User: The target is a VRR-NUC domain containing protein, possibly just one domain of it, and the binder is a nanobody. Where do they meet?

Target sequence: MRAARVDQNHEQVVTALRAAGATVQSLAGVGKGVPDLLVGYQGQTLLLEVKDGHKPPSKRALNEDQLRWHGNWNGGALAVVDSPDGALRILGVLK

Starting nanobody: EVQLVESGGGVVQPGGSLRLSCVASRIIDIIHLMAWYRQTPGNQRDWLATIDSDDYTSYADSVKGRFTVSRDNAKNTVYLQMNSLRPEDTALYYCRDISRAYWGQGTLVTVSS

Folding the sequences together gives this model.
């Protein structure tokens, strides 16, 4: 099962964001370095890349496609999160 | 709110060295994932090097062996040591906090004989 562990952490992040009142749309199937999640919250739009913080650095590093996409995005909020709590902190739900 | 300030750019001869610095304008908890990019006119920004909170580093093939990224968390600073510089390294160099999408203003490096 390809990416099963990543899917599980991704699902936990999505669940936490929705429970906090965010609208969440997965972009994971787009490829080419596009962040995993499109998130709407309290009138703002965010893009979130989800990594599994329990993995070693080599397994949670951004790949070259992601680094290129992130480096050339001139839009609004874009962040990398590695846990549900991290995602909630980006939204300002947790301090 | 948080600004990154690059410095250390300048004019050098081929084969020379420069050390770039990237300092956050105010203290942040942890520099999570920092990266260096460069840009020439009319092109997209090219990724060069990354350093994470565990000091794991990675490099683009074009600079591997010549550039070294490092950081000093006490000074909230990330460095790019550039050795064996070539004319094709001429570019505007940016640092970025990828975790929080902060950009610096850029510092110009010119490699010219």
């Amino acid at each position: 099962m390809r990416a099963a562990r990543v899917d599980q952490n991704h699902e936990q992040v999505v669940t936490a964001l929705r429970a906090a009142g965010a609208t969440v749309q997965s972009l994971a199937g787009v490829g080419k370095g596009v962040p995993d999640l499109l998130v709407g919250y309290q009138g703002q739009t965010l893009l979130l890349e989800v990594k599994d913080g329990h993995k070693p650095p080599s397994k949670r590093a951004l790949n070259e496609d992601q680094l290129r996409w992130h480096g050339n995005w001139n839009g609004g909020a874009l962040a990398v999160v590695d846990s549900p709590d991290g995602a909630l902190r980006i939204l300002g739900v947790l301090k | 709110e948080v600004q990154l300030v690059e410095s250390g750019g300048g004019v050098v001869q081929p084969g020379g060295s420069l050390r770039l610095s990237c300092v956050a304008s105010r203290i942040i908890d942890i520099i999570h994932l920092m990266a260096w990019y460069r840009q020439t006119p009319g092109n997209q920004r090219d990724w060069l090097a990354t350093i994470d909170s565990d000091d794991y580093t990675s490099y683009a093939d074009s600079v591997k062996g010549r550039f070294t990224v490092s950081r000093d968390n006490a000074k909230n600073t990330v460095y790019l040591q550039m050795n064996s510089l070539r004319p094709e390294d001429t570019a505007l160099y940016y640092c970025r906090d990828i975790s929080r999408a902060y950009w610096g203003q850029g510092t110009l490096v010119t490699v010219s004989s």

Model: The site spans helices, strands and loops of the target, including Pro57, Arg60, Leu62, Leu67, His70 and Val80. Both the nanobody's CDR loops and its framework reach it. The structures here are computed, not measured, so every effect on binding is a prediction. Numbering is sequential along each chain, not an antibody scheme. Every change is in the binder, and each step is compared with the best design so far, the reference.

User: The first step combines Thr50Val and Asp54Ser in CDR2 with Arg96Glu in CDR3. What happens?

Model: Thr50 grazes target Leu67, Asp54 rests on Pro57 and forms a salt bridge with Arg60, and Arg96 hydrogen-bonds to the His70 backbone. The variant is predicted to bind worse, with no reliable pose. Losing those polar contacts may matter, but the changes cannot be separated.

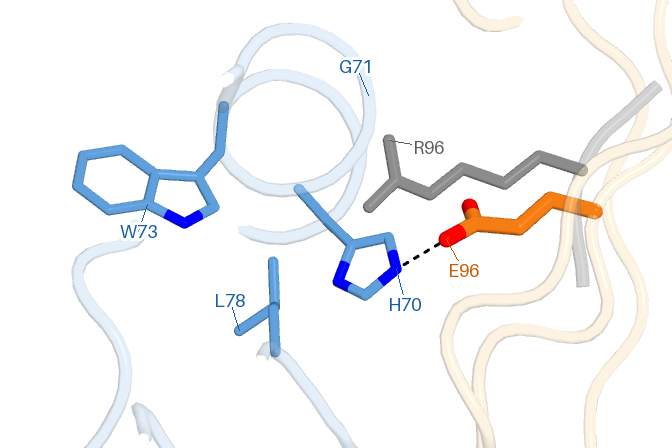
Arg96Glu near target His70, Gly71 and Leu78, with the old side chain gray, the new one orange and target residues blue. Each close-up shows one of several predicted models, with close polar atoms joined by dashes; some don't hold up in repeat predictions, and the text doesn't count them.

User: What about Asp52Glu with Asp54Asn?

Model: In CDR2, Asp52 lightly touches target Pro57 and Arg60, while Asp54 makes the salt bridge. Predicted binding is much weaker, and the placement is uncertain. Asparagine keeps aspartate's shape without its charge, so a lost attraction to Arg60 is a plausible cause.

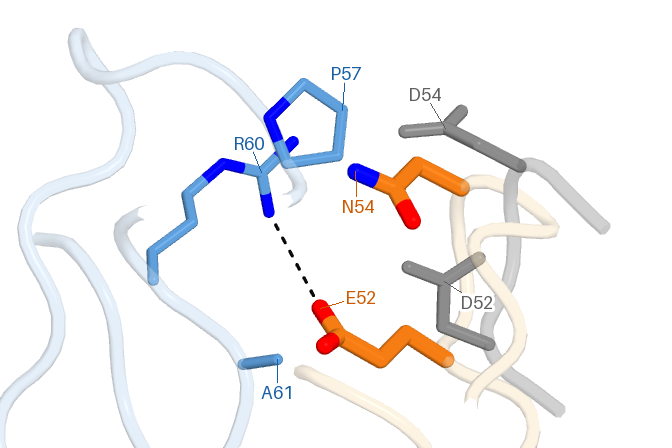
Asp52Glu and Asp54Asn beside target Pro57, Arg60 and Ala61.

User: And Asp54Pro, Tyr56Trp and Arg96Leu?

Model: Besides the Arg60 and His70 partners, this alters CDR2's Tyr56, which lies against target Pro57 and Ser58. Predicted affinity falls, and no dependable pose emerges. Proline and leucine cannot supply the old polar contacts, though the larger ring could also contribute.

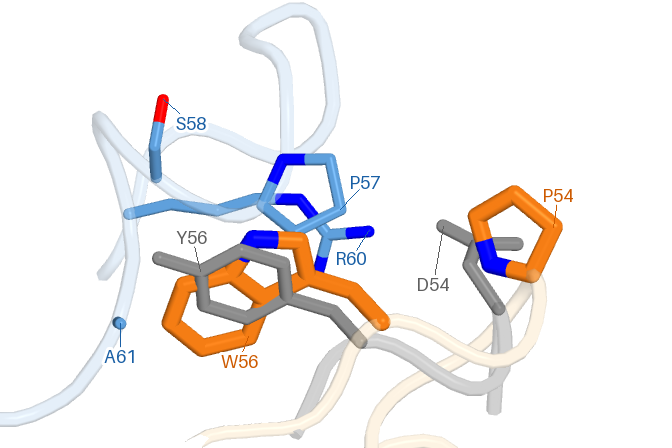
Tyr56Trp and Asp54Pro with target Pro57, Ser58 and Arg60.

User: How do Leu33Asn, Arg96Met and Ala101Glu fare?

Model: Leu33 in CDR1 packs against target Leu62, Arg96 bonds to His70, and Ala101 in CDR3 brushes Leu78. This design is far less likely to bind, by the model, and has no trustworthy pose. Putting polar groups beside two target leucines may be costly.

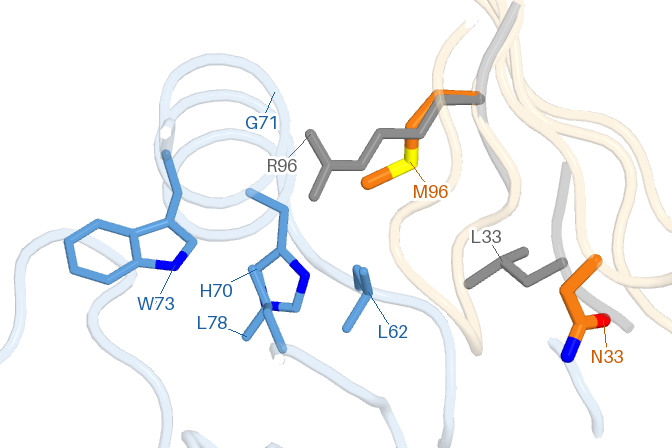
Arg96Met and Leu33Asn, overlaid on the reference pose, near target Leu62, His70 and Leu78.

User: What do Thr50Met and Ile98Asp do?

Model: Thr50 sits at the edge of target Leu67, and Ile98 in CDR3 leans on Leu62 and His70. The modelled interaction gets much weaker, leaving the pose unresolved. Burying a charge among hydrophobic residues is a likely penalty, although methionine's bulk is not ruled out.

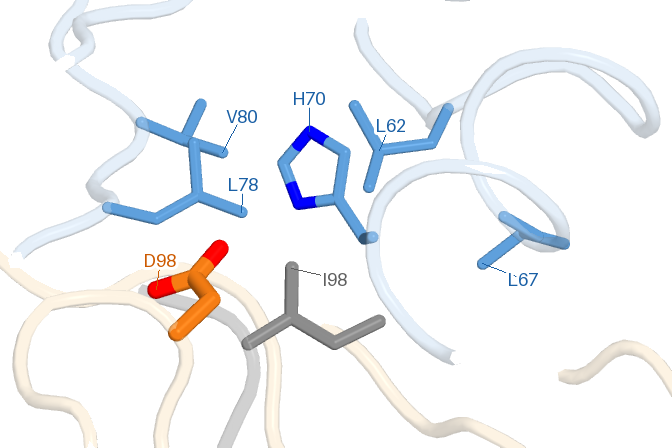
Ile98Asp among target Leu62, Leu67, His70 and Val80.

User: And Ile98Leu alone?

Model: It replaces the same isoleucine, against target Leu62 and His70, with its isomer. The variant is predicted to bind better and becomes the reference. Leu98 forms a backbone-to-backbone hydrogen bond with target Val80, while binder Trp47 loses its contact with Glu64 and Arg96 its bond to His70. Moving the branch away from the backbone may let CDR3 settle against the target strand.

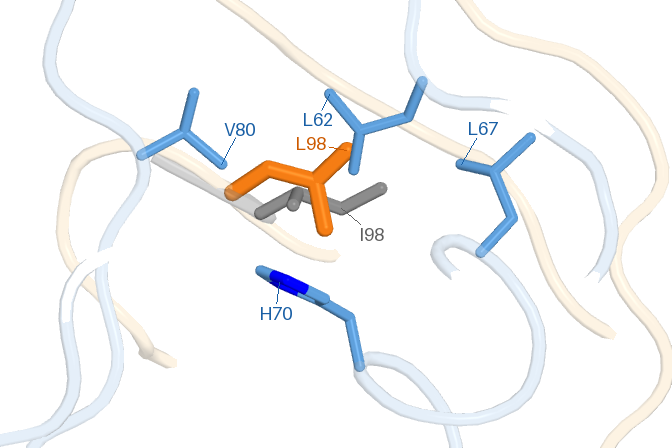
Ile98Leu with target Leu62, Leu67, His70 and Val80.

User: What does Leu33Asp do?

Model: In this reference, Leu33 packs against target Val80. Predicted binding is weaker. Asp33 gains a salt bridge to target Lys51, and binder Arg96 and Leu98 pick up contacts with His70 and Leu67. The ion pair apparently does not repay the loss of hydrophobic cover on Val80.

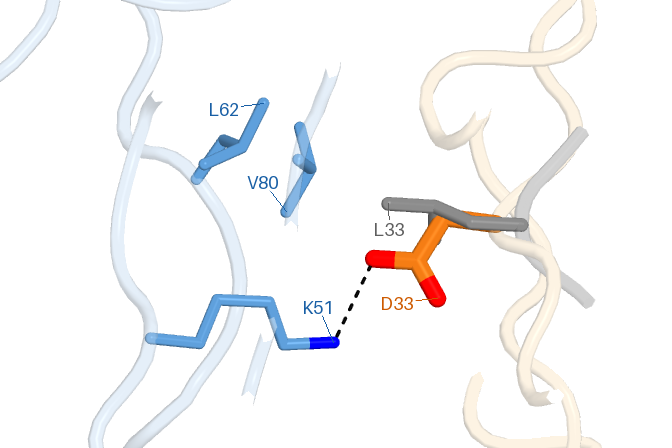
Leu33Asp near target Lys51, Leu62 and Val80.

User: How about Leu98Asn with Ser99Thr?

Model: Leu98 holds the backbone bond to target Val80, and its CDR3 neighbour Ser99 skims Ala79, Val80 and Ile90. Predicted affinity falls sharply, with no credible pose. As with aspartate, a polar residue at 98 probably suits this greasy patch poorly, though neither was tested alone.

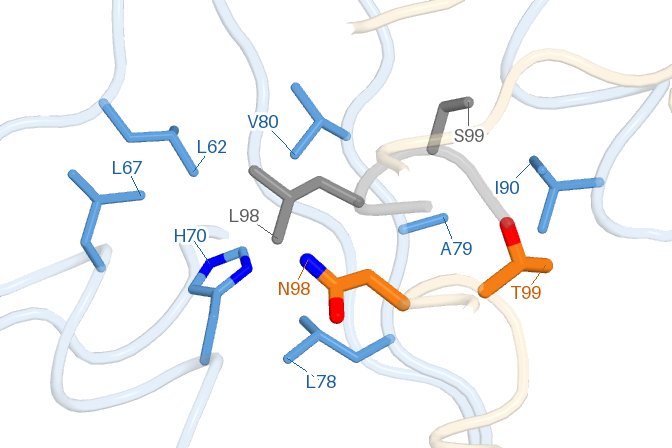
Leu98Asn and Ser99Thr near target Leu67, Ala79, Val80 and Ile90.

User: What comes of Asp54Glu, Ser99Thr and Ala101Gly?

Model: Asp54 pairs with target Arg60, Ser99 skims the Val80 region, and Ala101 now packs against Leu78. Predicted binding is much stronger, and all three changes enter the reference. Glu54 keeps the salt bridge and reaches Pro57, Thr99 adds a backbone bond to Val80, and Gly101 only grazes Leu78. Binder Trp47 also regains Glu64. A longer acid and a closer-fitting CDR3 may both help, but no single change can take the credit.

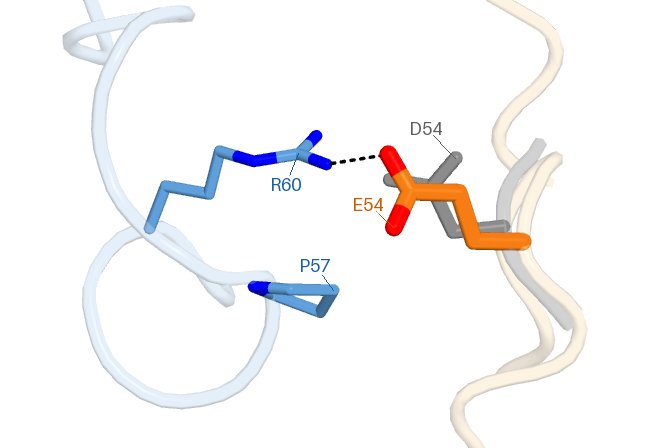
Asp54Glu beside target Pro57 and Arg60.

User: And Tyr56Phe?

Model: Tyr56 lies against target Pro57 and Ser58. Predicted affinity is about the same, so the reference keeps tyrosine. Phenylalanine makes the same contacts, suggesting that the ring does the work and the hydroxyl adds little.

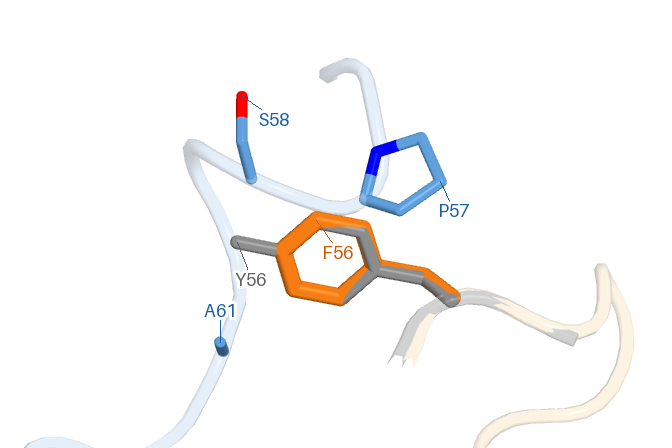
Tyr56Phe with target Pro57, Ser58 and Ala61.

User: What about Tyr56Arg with Arg96Gln?

Model: Tyr56 covers target Pro57 and Ser58, while Arg96 now only brushes His70 and Leu78. The pair is predicted to bind far worse, and the model cannot place it reliably. Arginine at 56 removes the ring and brings positive charge near target Arg60, which may be unfavorable; glutamine's share is unknown.

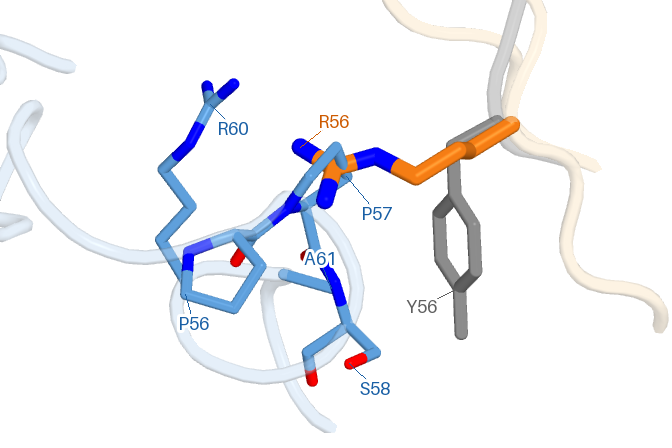
Tyr56Arg, overlaid on the reference pose, near target Pro57, Ser58 and Arg60.

User: How does Thr99Ile fare?

Model: Thr99 bonds to target Val80 through its backbone. The modelled interaction gets weaker. Ile99 keeps that bond and adds packing on Val80, but binder Leu98 loses touch with His70. The extra bulk or missing hydroxyl may shift the loop, though the contacts do not settle it.

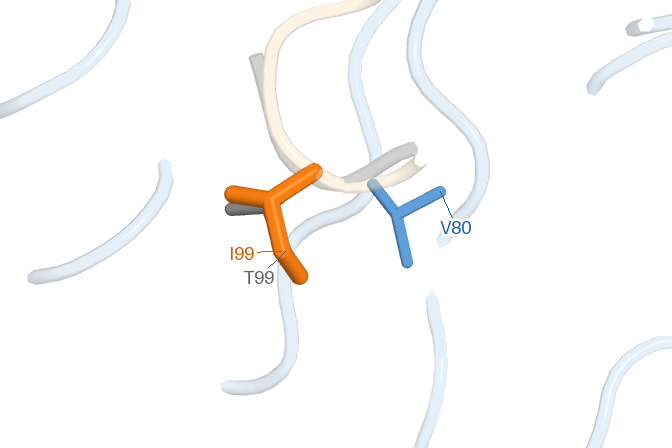
Thr99Ile beside target Val80.

User: What happens with Leu33Trp and Asp52Glu?

Model: Leu33 now makes only glancing contact with target Leu62 and Val80, as Asp52 does with Pro57 and Arg60. Predicted affinity rises, making this the reference. Trp33 spreads across Lys51, Arg60, Leu62, Val80 and Asp82, while Glu52 packs on Pro57 and forms another salt bridge to Arg60. Binder Leu98 trades His70 for Leu67. Both larger side chains seem to close gaps, though their effects are not isolated. Glu52 also appeared with Asn54, so its value may depend on an acidic neighbour.

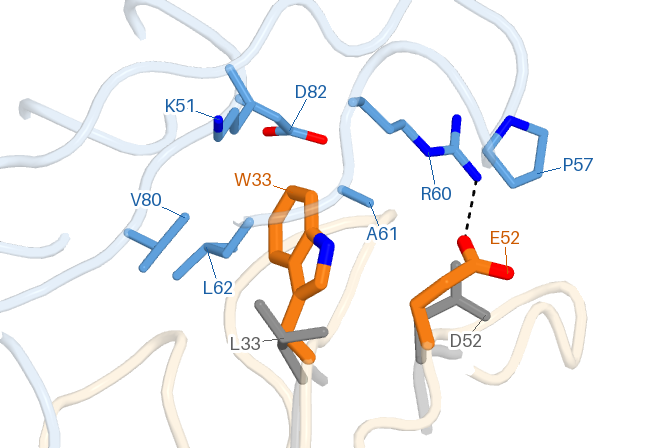
Leu33Trp and Asp52Glu with target Lys51, Pro57, Arg60, Leu62, Val80 and Asp82.

User: And Ile28Glu, Asp29Glu and Gly101Ala?

Model: Ile28 and Asp29 in CDR1 have no lasting target contact, and Gly101 grazes target Leu78. The design is much less likely to bind, by the model. The glutamates make no steady contact either; Ala101 packs on Leu78, and binder Leu98 loses Leu67. The added methyl may displace CDR3, or the CDR1 changes may act indirectly.

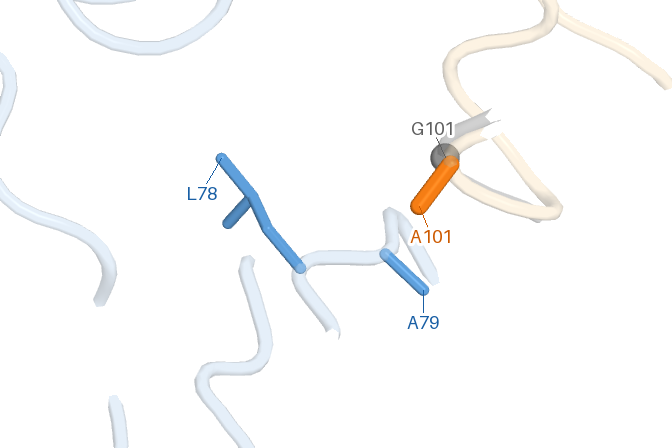
Gly101Ala near target Leu78 and Ala79.

User: What does Gly101Phe do by itself?

Model: Gly101 has just its light touch on target Leu78. Predicted binding is far weaker. Phe101 packs on Leu78, and binder Arg45 and Arg96 bond to the Gly71 and His70 backbones. However, Leu98 loses Leu67 and Thr99 loses its bond to Val80. As with alanine, a side chain here seems to lever CDR3 out of position.

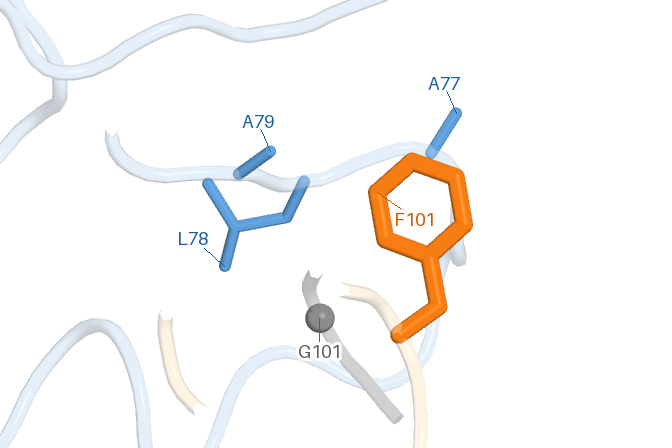
Gly101Phe with target Ala77, Leu78 and Ala79.

User: How about Asp29Ser with Thr99Val?

Model: Asp29 has no steady partner, and Thr99 makes its backbone bond to target Val80. Predicted affinity drops steeply. Val99 keeps the bond and Ser29 gains no lasting contact, so the contacts do not explain the result. Valine resembles threonine without the hydroxyl, hinting, as isoleucine does, that this group matters, but Ser29 could contribute.

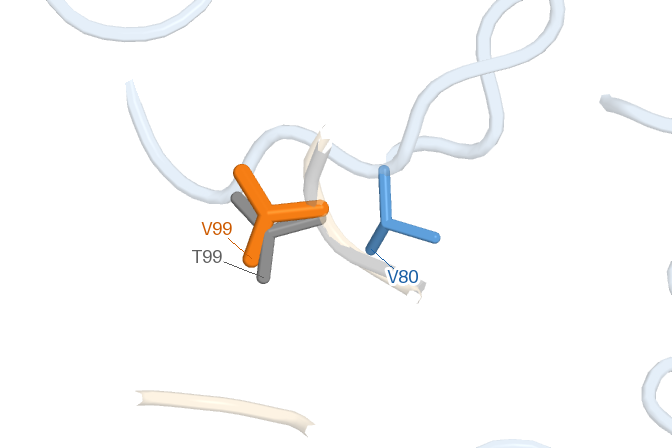
Thr99Val beside target Val80.

User: And Ile28Val, Tyr56Met and Thr99Lys?

Model: Ile28 has no steady contact, Tyr56 covers target Pro57 and Ser58, and Thr99 bonds to Val80. The modelled interaction gets much weaker. Val28 still finds no partner and Lys99 keeps the backbone bond, but Met56 only grazes Ser58. Binder Trp33 loses Lys51 and Leu62, and Glu52 loses its salt bridge, despite new contacts from Glu52 to Ala61 and Leu98 to Leu62. Removing the ring may loosen this side of the interface, though the changes are confounded.

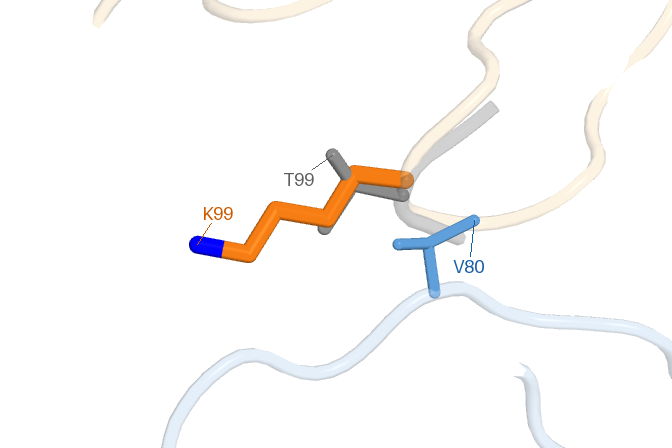
Thr99Lys beside target Val80.

User: Which design comes out best overall?

Model: The one carrying Leu33Trp, Asp52Glu, Asp54Glu, Ile98Leu, Ser99Thr and Ala101Gly. It is predicted to bind far better than the start, with a confidently modelled interface.

Final sequence: EVQLVESGGGVVQPGGSLRLSCVASRIIDIIHWMAWYRQTPGNQRDWLATIESEDYTSYADSVKGRFTVSRDNAKNTVYLQMNSLRPEDTALYYCRDLTRGYWGQGTLVTVSS

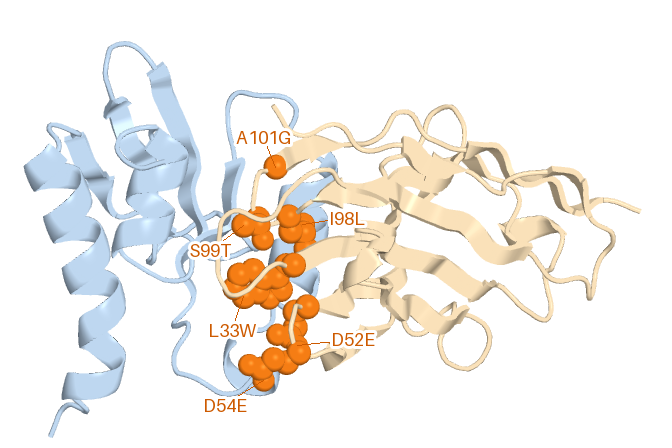
The final complex, target pale blue and binder pale orange, with side chains that differ from the start as orange spheres.

User: So what does this target want from a binder?

Model: The predictions favor glutamates at binder positions 52 and 54 to pair with target Arg60, an aromatic ring at 56 over Pro57 and Ser58, and tryptophan at 33 spanning Lys51, Leu62 and Val80. In CDR3 they favor leucine at 98 against target Leu67, threonine at 99, both backbones bonded to Val80, and glycine at 101 beside Leu78. Binder Ile31 and the framework's Tyr37, Gln44, Arg45, Trp47 and Trp103 complete the interface, but none was varied.

The predictions disfavor aspartate at 33, isoleucine at 99 and bulk at 101, even though each adds a contact. Less certainly, since the evidence comes from combined changes, they argue against polar residues at 98, losing the acid at 54 or the ring at 56, and replacing Arg96.